The target is the crossover junction endodeoxyribonuclease RuvC from Marinobacter nauticus.

Target sequence: MAIILGVDPGSRITGYGLIRSEGRLLEYLDSGCIRVGEKPMAERLQTIFHSLAVLIGEYRPEEFAIEQVFMARNPDSALKLGQARGAAIVSAANSGLAVHEYSARQVKQAVVGTGGADKSQVQHMVQALLGLSRKPQADAADALAIALCHAHMNQSVLRMARTGGKVRSGRVRQP

Starting minibinder: MKEILRILIAIGDIKIAEMSEIADEFHKLADAGKPSEEDKKAFKLLRQDFAIKNLRRYYQLKEQLKKEEKQ

A model of the two together, with the target as the first chain:
């Protein structure tokens, strides 16, 4: 059982999503947006850092997942996104959380089953997987999708550990 | 191959519409405070199972048809 915090960083709006993963059960805990608008840079980063620190203190997630920034053709947008992403990562690291990163393609593949999924398909899958009465706001849905992606990857790692770990240590060290 | 994909997608359309109606009805009952916590959990599992087995496949089929229609 793990509580997972997923974050979709954005220069103006950072999405967050919190889920509980217990066996095959996925439970919605919370989601929303951190809106910083046109604030000065330091205030924007402080707001992202502080808001996530509050969420981490309240929900005590065991795991943190964030989307990779892959490509930005606009240098100004890339810098602002990198700053926002950095603030989120530091907030999680300051609380002792390991940072797990996923590409947009990985998230879409894990959640929708195709790396080319569009935003409405992601929202629909998130709503269905978590049993939500309404589609979450787009940035919050993306953050929940990141958390769901992490839950999927974590279950795959646990299955591999069950089948492989002990045989390897016993044989490799003897000769 | 395109025609088979269109038929499978049409079946998926029907299944999605049915699940949407069921989900809407369940949420109306939930707003009225009627379902037990066990019923709420059971419905979440049902909807999660539908997402994994039906909705994800439906979106994969739509992507496949899109590729087949692109020459």
């Amino acid at each position: 059982m793990a509580i997972i915090l997923g974050v979709d960083p954005g220069s103006r709006i950072t999405g967050y999503g919190l889920i509980r993963s217990e066996g095959r059960l996925l439970e919605y805990l919370d989601s929303g947006c951190i809106r910083v608008g046109e604030k000065p840079m330091a205030e924007r980063l402080q707001t992202i850092f502080h808001s996530l620190a509050v969420l981490i203190g309240e929900y005590r997630p065991e795991e943190f997942a964030i989307e990779q920034v892959f490509m930005a053709r606009n240098p100004d947008s890339a810098l602002k996104l990198g700053q926002a992403r950095g603030a989120a990562i530091v907030s999680a690291a300051n609380s002792g959380l390991a940072v797990h990163e996923y590409s947009a393609r990985q998230v879409k593949q894990a959640v929708v089953g195709t790396g080319g999924a569009d935003k409405s398909q992601v929202q629909h899958m998130v709503q269905a997987l978590l049993g939500l009465s309404r589609k979450p706001q787009a940035d919050a849905a993306d953050a929940l999708a990141i958390a769901l992606c992490h839950a999927h990857m974590n279950q795959s790692v646990l299955r591999m550990a069950r089948t492989g770990g002990k045989v390897r240590s016993g044989r490799v060290r003897q000769p | 191959m395109k025609e088979i994909l269109r038929i499978l997608i049409a079946i998926g359309d029907i299944k999605i519409a049915e699940m949407s109606e069921i989900a809407d009805e369940f949420h109306k009952l939930a707003d009225a405070g009627k379902p037990s916590e066990e019923d709420k959990k059971a419905f979440k599992l049902l909807r999660q199972d539908f997402a994994i087995k039906n909705l994800r496949r439906y979106y994969q089929l739509k992507e496949q048809l899109k590729k087949e229609e692109k020459q």

All structures and binding effects described here are computed predictions, and none has been measured.

Given Lys44→Arg/Arg56→Gln, the model expects better binding than for the starting design. Both positions lie in the binder's second helix. Gln56 keeps the arginine's hydrogen bonds to the backbone of target Ala110 and Val111 and still rests against Val112, but trades Gly113 for Met125. Arg44 only grazes the target. A shorter, neutral side chain may suit the nonpolar patch beside position 56, though the two substitutions cannot be judged separately. This variant becomes the current lead.

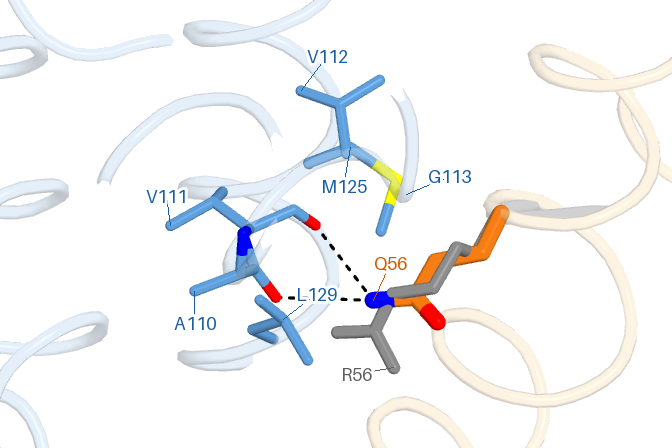
Arg56→Gln, with the old side chain in gray, the new one in orange, and target residues including Ala110, Val111, Val112 and Met125 in blue. Here and below, any dashes link polar atoms that lie close in one sampled model; the text follows the consensus of the predictions, so the two can differ.

With Glu3→Lys/Ser20→Glu, predicted binding moves upward. In the binder's first helix, position 3 makes no lasting contact either way. Ser20 makes none either, but the longer glutamate reaches target His124 and hydrogen-bonds to it, a plausible source of the gain. Both substitutions are carried forward.

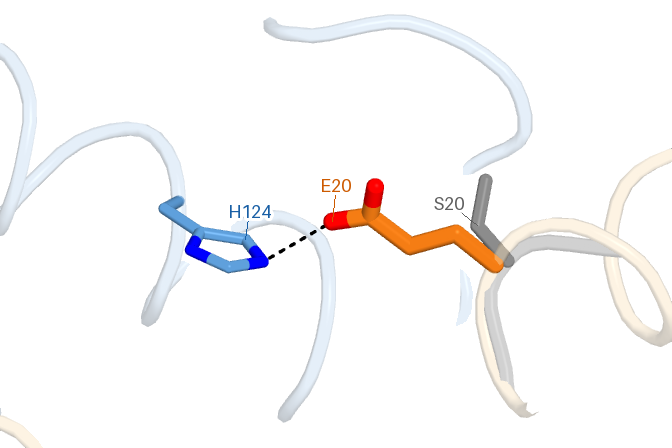
Ser20→Glu beside target His124.

Once Arg44→Lys/Gln56→Phe is made, the binder is predicted to grip the target far more loosely than the current lead does. Phe56 lies against target Val111, Val112 and Met125 without the glutamine's hydrogen bonds, while Lys44 meets target Gly131. Binder Glu20, Arg47 and Ile52 each lose a contact too, suggesting that the bulky ring disturbs the wider fit. The lead is unchanged.

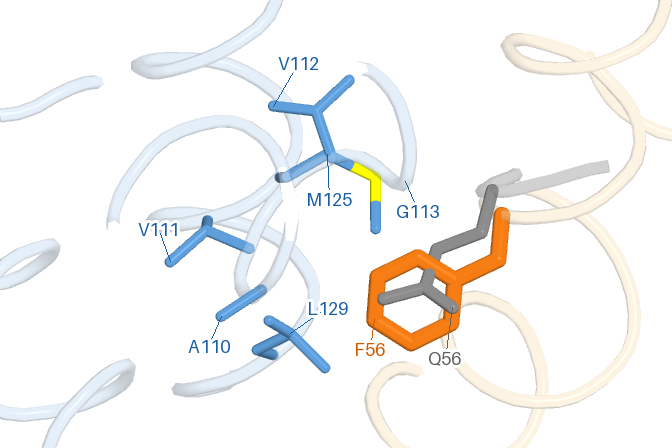
Gln56→Phe near target Ala110, Val111, Val112 and Met125.

Modelled engagement of the target by the Glu20→Asn/Arg47→Ile variant wanes. The shorter Asn20 no longer bonds to target His124. In the second helix, Arg47 lies against target Gly131 and hydrogen-bonds to the Leu132 backbone, whereas isoleucine, with no side-chain donor, just touches target Ala128. A new salt bridge from binder Asp49 to target Arg24 apparently fails to compensate, and neither substitution is kept.

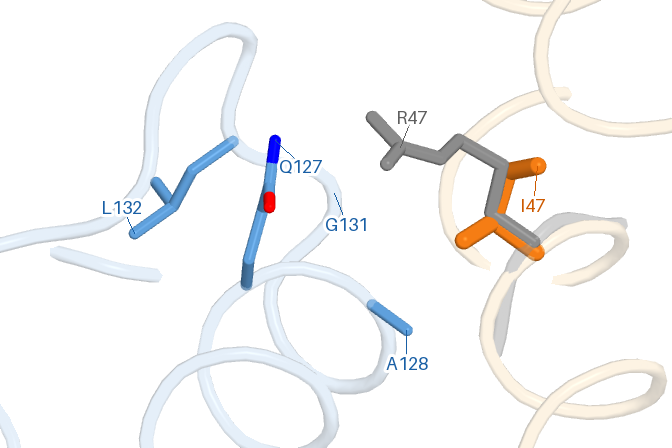
Arg47→Ile with target Gln127, Ala128, Gly131 and Leu132.

The model estimates that Gln48→Phe/Ala51→Arg greatly diminishes binding. It cannot place this variant reliably, so only the old contacts offer clues. Gln48 hydrogen-bonds to the backbone of target Leu26, and Ala51 fits against target Ala128 and Leu129. Phenylalanine cannot supply that bond, and a long, charged arginine probably has no room where a methyl group sat. Both are dropped.

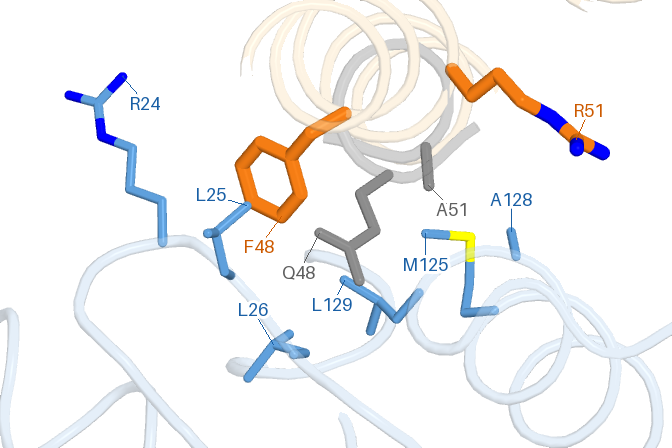
Gln48→Phe/Ala51→Arg near target Arg24, Leu26, Ala128 and Leu129.

Bearing Leu55→His/Tyr59→Arg, the binder is predicted to bind much less strongly, again with no trustworthy bound structure. In the current lead, which stays, Leu55 covers target His124 and Met125. One helical turn along, Tyr59 contacts target Val112, Gln121 and Met125 and hydrogen-bonds to His124. More polar replacements likely cover this partly hydrophobic surface poorly.

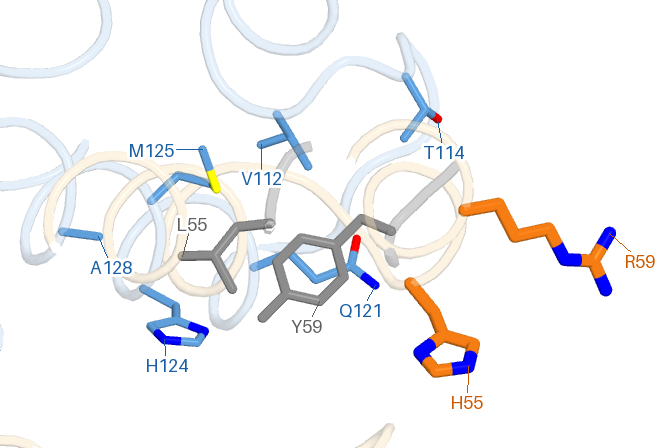
Leu55→His/Tyr59→Arg, overlaid on the earlier design's pose, with target Val112, Gln121, His124 and Met125.

Given Leu55→Ile/Glu63→Asp, the model expects improved binding. Ile55 keeps the leucine's partners, target His124 and Met125. Near the end of the second helix, Glu63 only brushes target Thr114, but Asp63 settles against it and forms a hydrogen bond, perhaps because the shorter side chain positions its carboxylate better. Binder Asp49 also gains a salt bridge to target Arg24, and binder Tyr59 adds packing against target His124. This variant becomes the current lead.

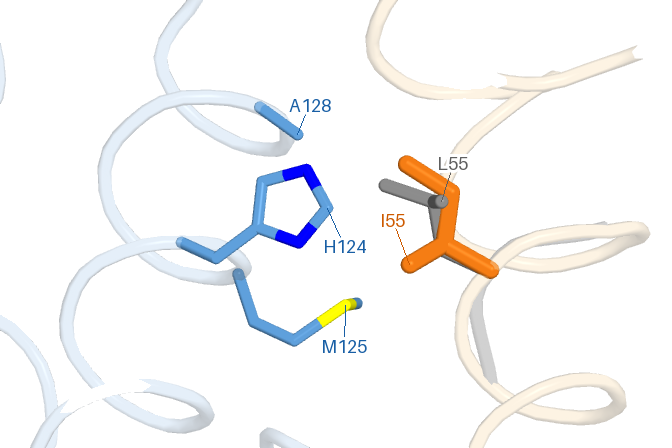
Leu55→Ile beside target His124, Met125 and Ala128.

With Ile16→Thr/Asp49→Trp, predicted binding moves sharply downward, and the binder's placement becomes uncertain. Ile16, in the first helix, only skims target His124, while Asp49 pairs with target Arg24. Replacing that charge with a large ring may be costly, but the threonine could also weaken the binder's own helix. The variant is set aside.

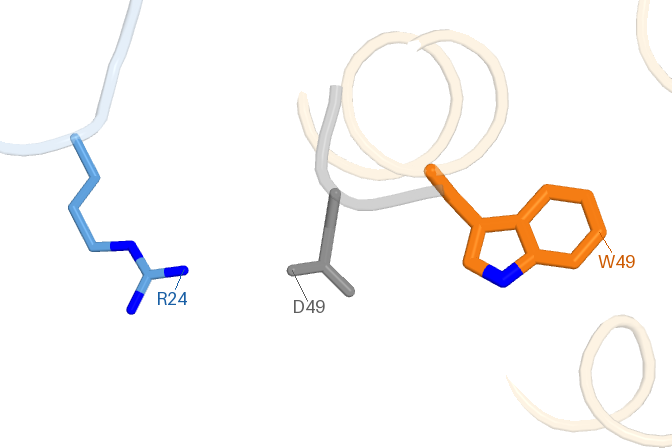
Asp49→Trp, overlaid on the earlier design's pose, beside target Arg24.

Once Arg47→Lys/Asp63→Glu is made, the binder is expected to hold the target more loosely than the current lead does. Lys47 gives up target Gly131 and the bond to the Leu132 backbone, and Glu63 loses the bond to target Thr114. Both substitutions preserve charge, so side-chain length and shape appear to matter at these target loops. Neither is kept.

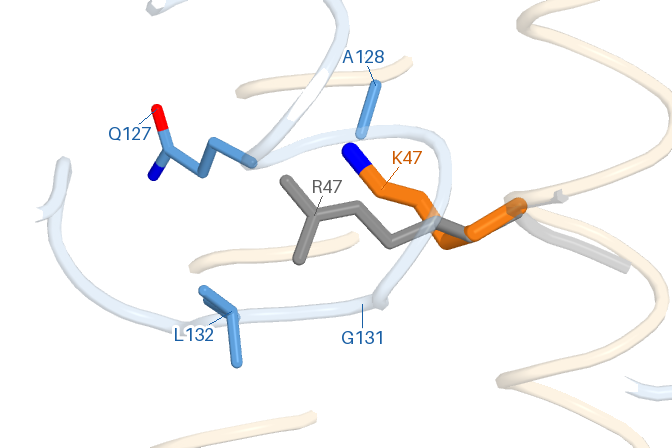
Arg47→Lys with target Gln127, Ala128, Gly131 and Leu132.

Computed engagement of the target by the Arg47→Lys/Gln48→Ala variant falls steeply. Lys47 touches target Gly131 this time but again misses the Leu132 backbone. Ala48 contacts target Leu129 and forfeits the glutamine's bonds to the backbone of target Arg24 and Leu26. The larger drop than in the previous variant hints that Gln48 is important, and the lead stands.

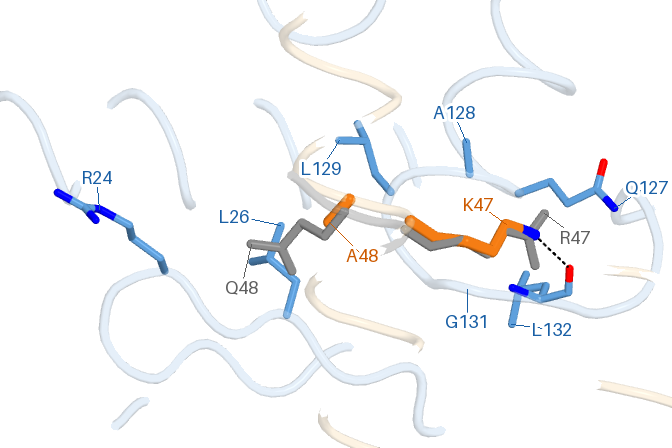
Arg47→Lys/Gln48→Ala near target Arg24, Leu26, Leu129, Gly131 and Leu132.

The model estimates that Ile55→Met/Gln56→Leu leaves binding about the same. Met55 retains target His124 and Met125 and adds Ala128. Leu56 stays against target Val112 and Met125 but loses the bonds to the Ala110 and Val111 backbone. Either those bonds are dispensable or added nonpolar contact offsets them, which suggests that the earlier difficulty with Phe56 involved its shape. The current lead is retained.

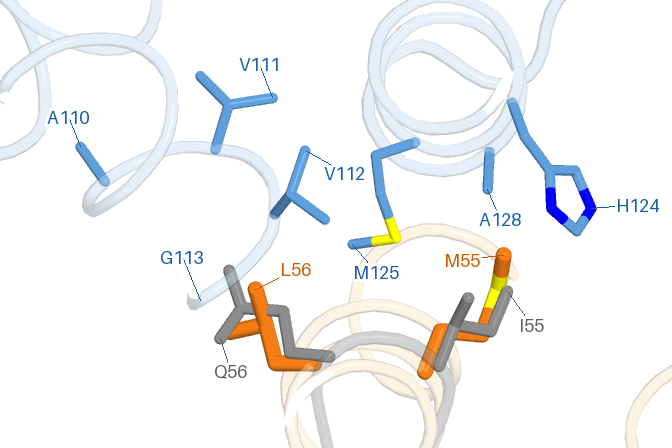
Ile55→Met/Gln56→Leu among target Ala110, Val111, Val112, His124, Met125 and Ala128.

Bearing His27→Gln/Gln60→Tyr, the binder is predicted to bind far less strongly. His27, in the first helix, rests on target Ser133, which glutamine scarcely reaches. In the second helix, Tyr60 loses the glutamine's hydrogen bond to the backbone of target Gly113. Binder Arg47 also loses its bond to target Leu132. Loosening two target loops at once may explain the size of the drop, and the variant is discarded.

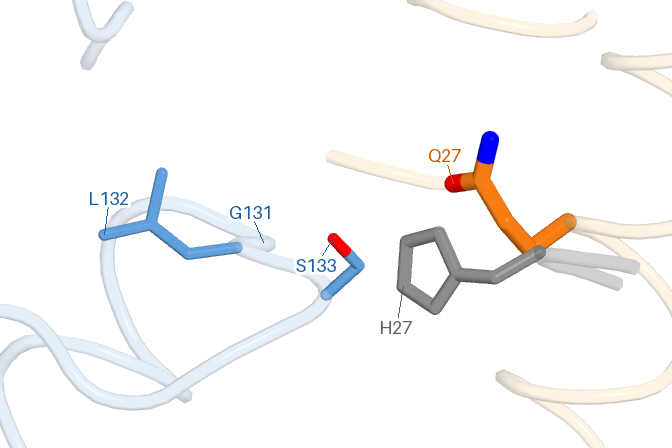
His27→Gln beside target Gly131, Leu132 and Ser133.

Given Arg44→Trp/Asp49→Tyr, the model expects greatly diminished binding and finds no dependable bound arrangement. In the current lead, Arg44 leans on target Leu130 and Asp49 pairs with target Arg24. This is the second aromatic at position 49 to accompany a large loss, consistent with a useful salt bridge, although neither came alone. The lead stays.

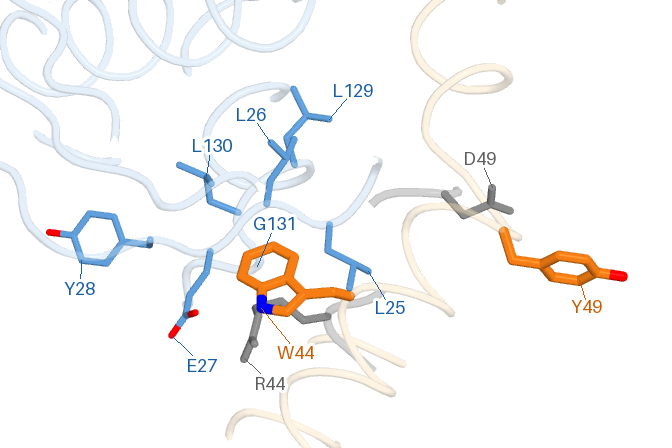
Arg44→Trp/Asp49→Tyr with target Leu25, Leu26, Glu27 and Leu130.

With Arg44→Phe/Ala51→Trp, predicted binding heads steeply downward. Phe44 contacts target Leu25 and Leu26 in place of Leu130. Despite its size, Trp51 finds no stable contact where alanine met target Ala128 and Leu129. Binder Arg47 and Gln48 lose their bonds to target Leu132 and Arg24, respectively, and binder Ile52 picks up new partners. The helix seems to shift to accommodate the bulk, and both substitutions are dropped.

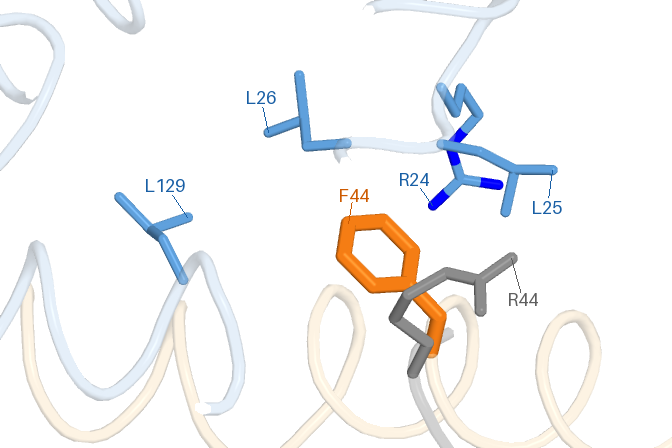
Arg44→Phe, with the old binder overlaid on the new pose, near target Arg24, Leu25, Leu26 and Leu129.

Once Ile55→Tyr/Gln60→Asp is made, the predicted grip is far looser than that of the current lead. Tyr55 touches target His124, Met125 and Ala128, as methionine did, so its contacts do not explain the loss. Asp60 loses target Gly113 altogether, plausibly because it is shorter than glutamine and lacks the amide donor. The variant is not kept.

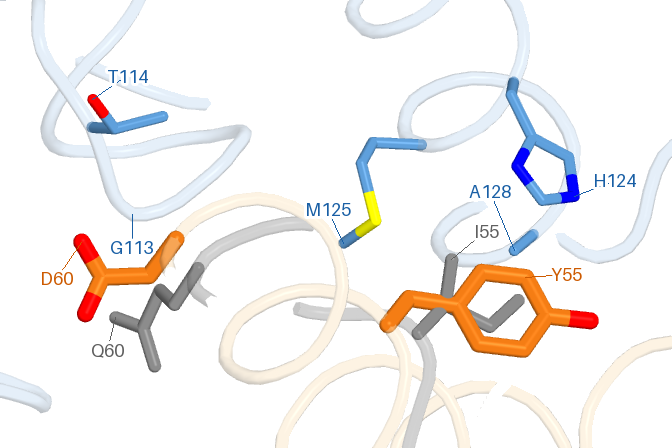
Ile55→Tyr/Gln60→Asp with target Gly113, Thr114, His124, Met125 and Ala128.

Modelled engagement of the target by the Ile52→Glu/Tyr59→Phe variant weakens. Glu52 gains a salt bridge to target Arg24 but puts a charge beside the nonpolar target Leu129, where isoleucine sat. Phe59 preserves the tyrosine's packing, yet without the hydroxyl it cannot bond to target His124, and binder Glu20 loses its bond to that histidine too. Either substitution could be responsible, and neither is carried forward.

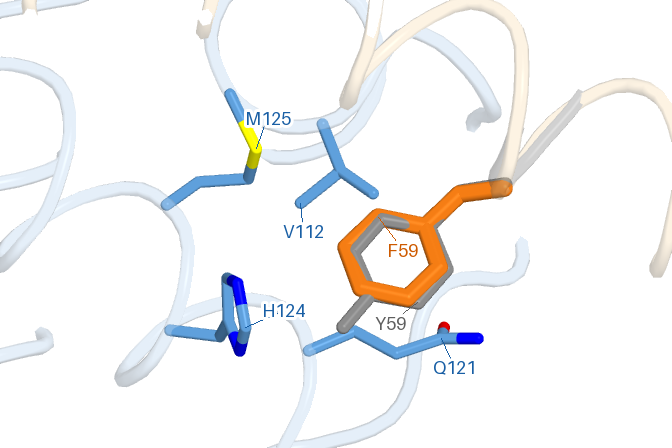
Tyr59→Phe among target Val112, Gln121, His124 and Met125.

The best design overall carries Glu3→Lys/Ser20→Glu/Lys44→Arg/Leu55→Ile/Arg56→Gln/Glu63→Asp and is predicted to bind far better than the starting design, with a confidently modelled interface.

Final sequence: MKKILRILIAIGDIKIAEMEEIADEFHKLADAGKPSEEDKKAFRLLRQDFAIKNIQRYYQLKDQLKKEEKQ

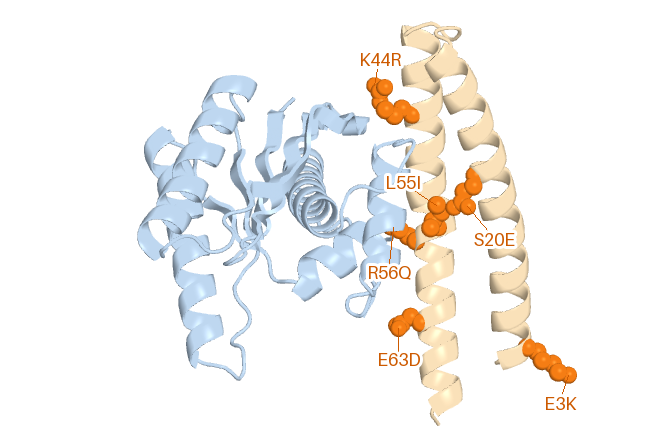
The final complex, with the target in pale blue, the binder in pale orange and the side chains that differ from the start as orange spheres.

For this target, the predictions favor a binder helix that lays a compact nonpolar face against target His124, Met125, Ala128 and Leu129. On the binder, that means a small Ala51, a hydrophobic Ile52, an aliphatic residue such as isoleucine or methionine at 55, and Tyr59, which offers both a ring and a hydroxyl. Position 56 suits glutamine and tolerates leucine, at least alongside Met55.

Around that core, the predictions favor polar side chains of the right reach. Binder Arg47, Gln48 and Gln60 bond to the target backbone at Leu132, at Arg24 and Leu26, and at Gly113, respectively. Binder Glu20, Asp49 and Asp63 pair with target His124, Arg24 and Thr114, while binder His27, Arg44 and Leu45 add packing at the edge.

Because substitutions came in pairs, these individual preferences are inferences. Taken together, the predictions argue against bulk at binder position 51, aromatic rings at 44, 48, 49, 56 or 60, new charges in the core, and even conservative swaps that break the hydrogen bonds to the target's loops.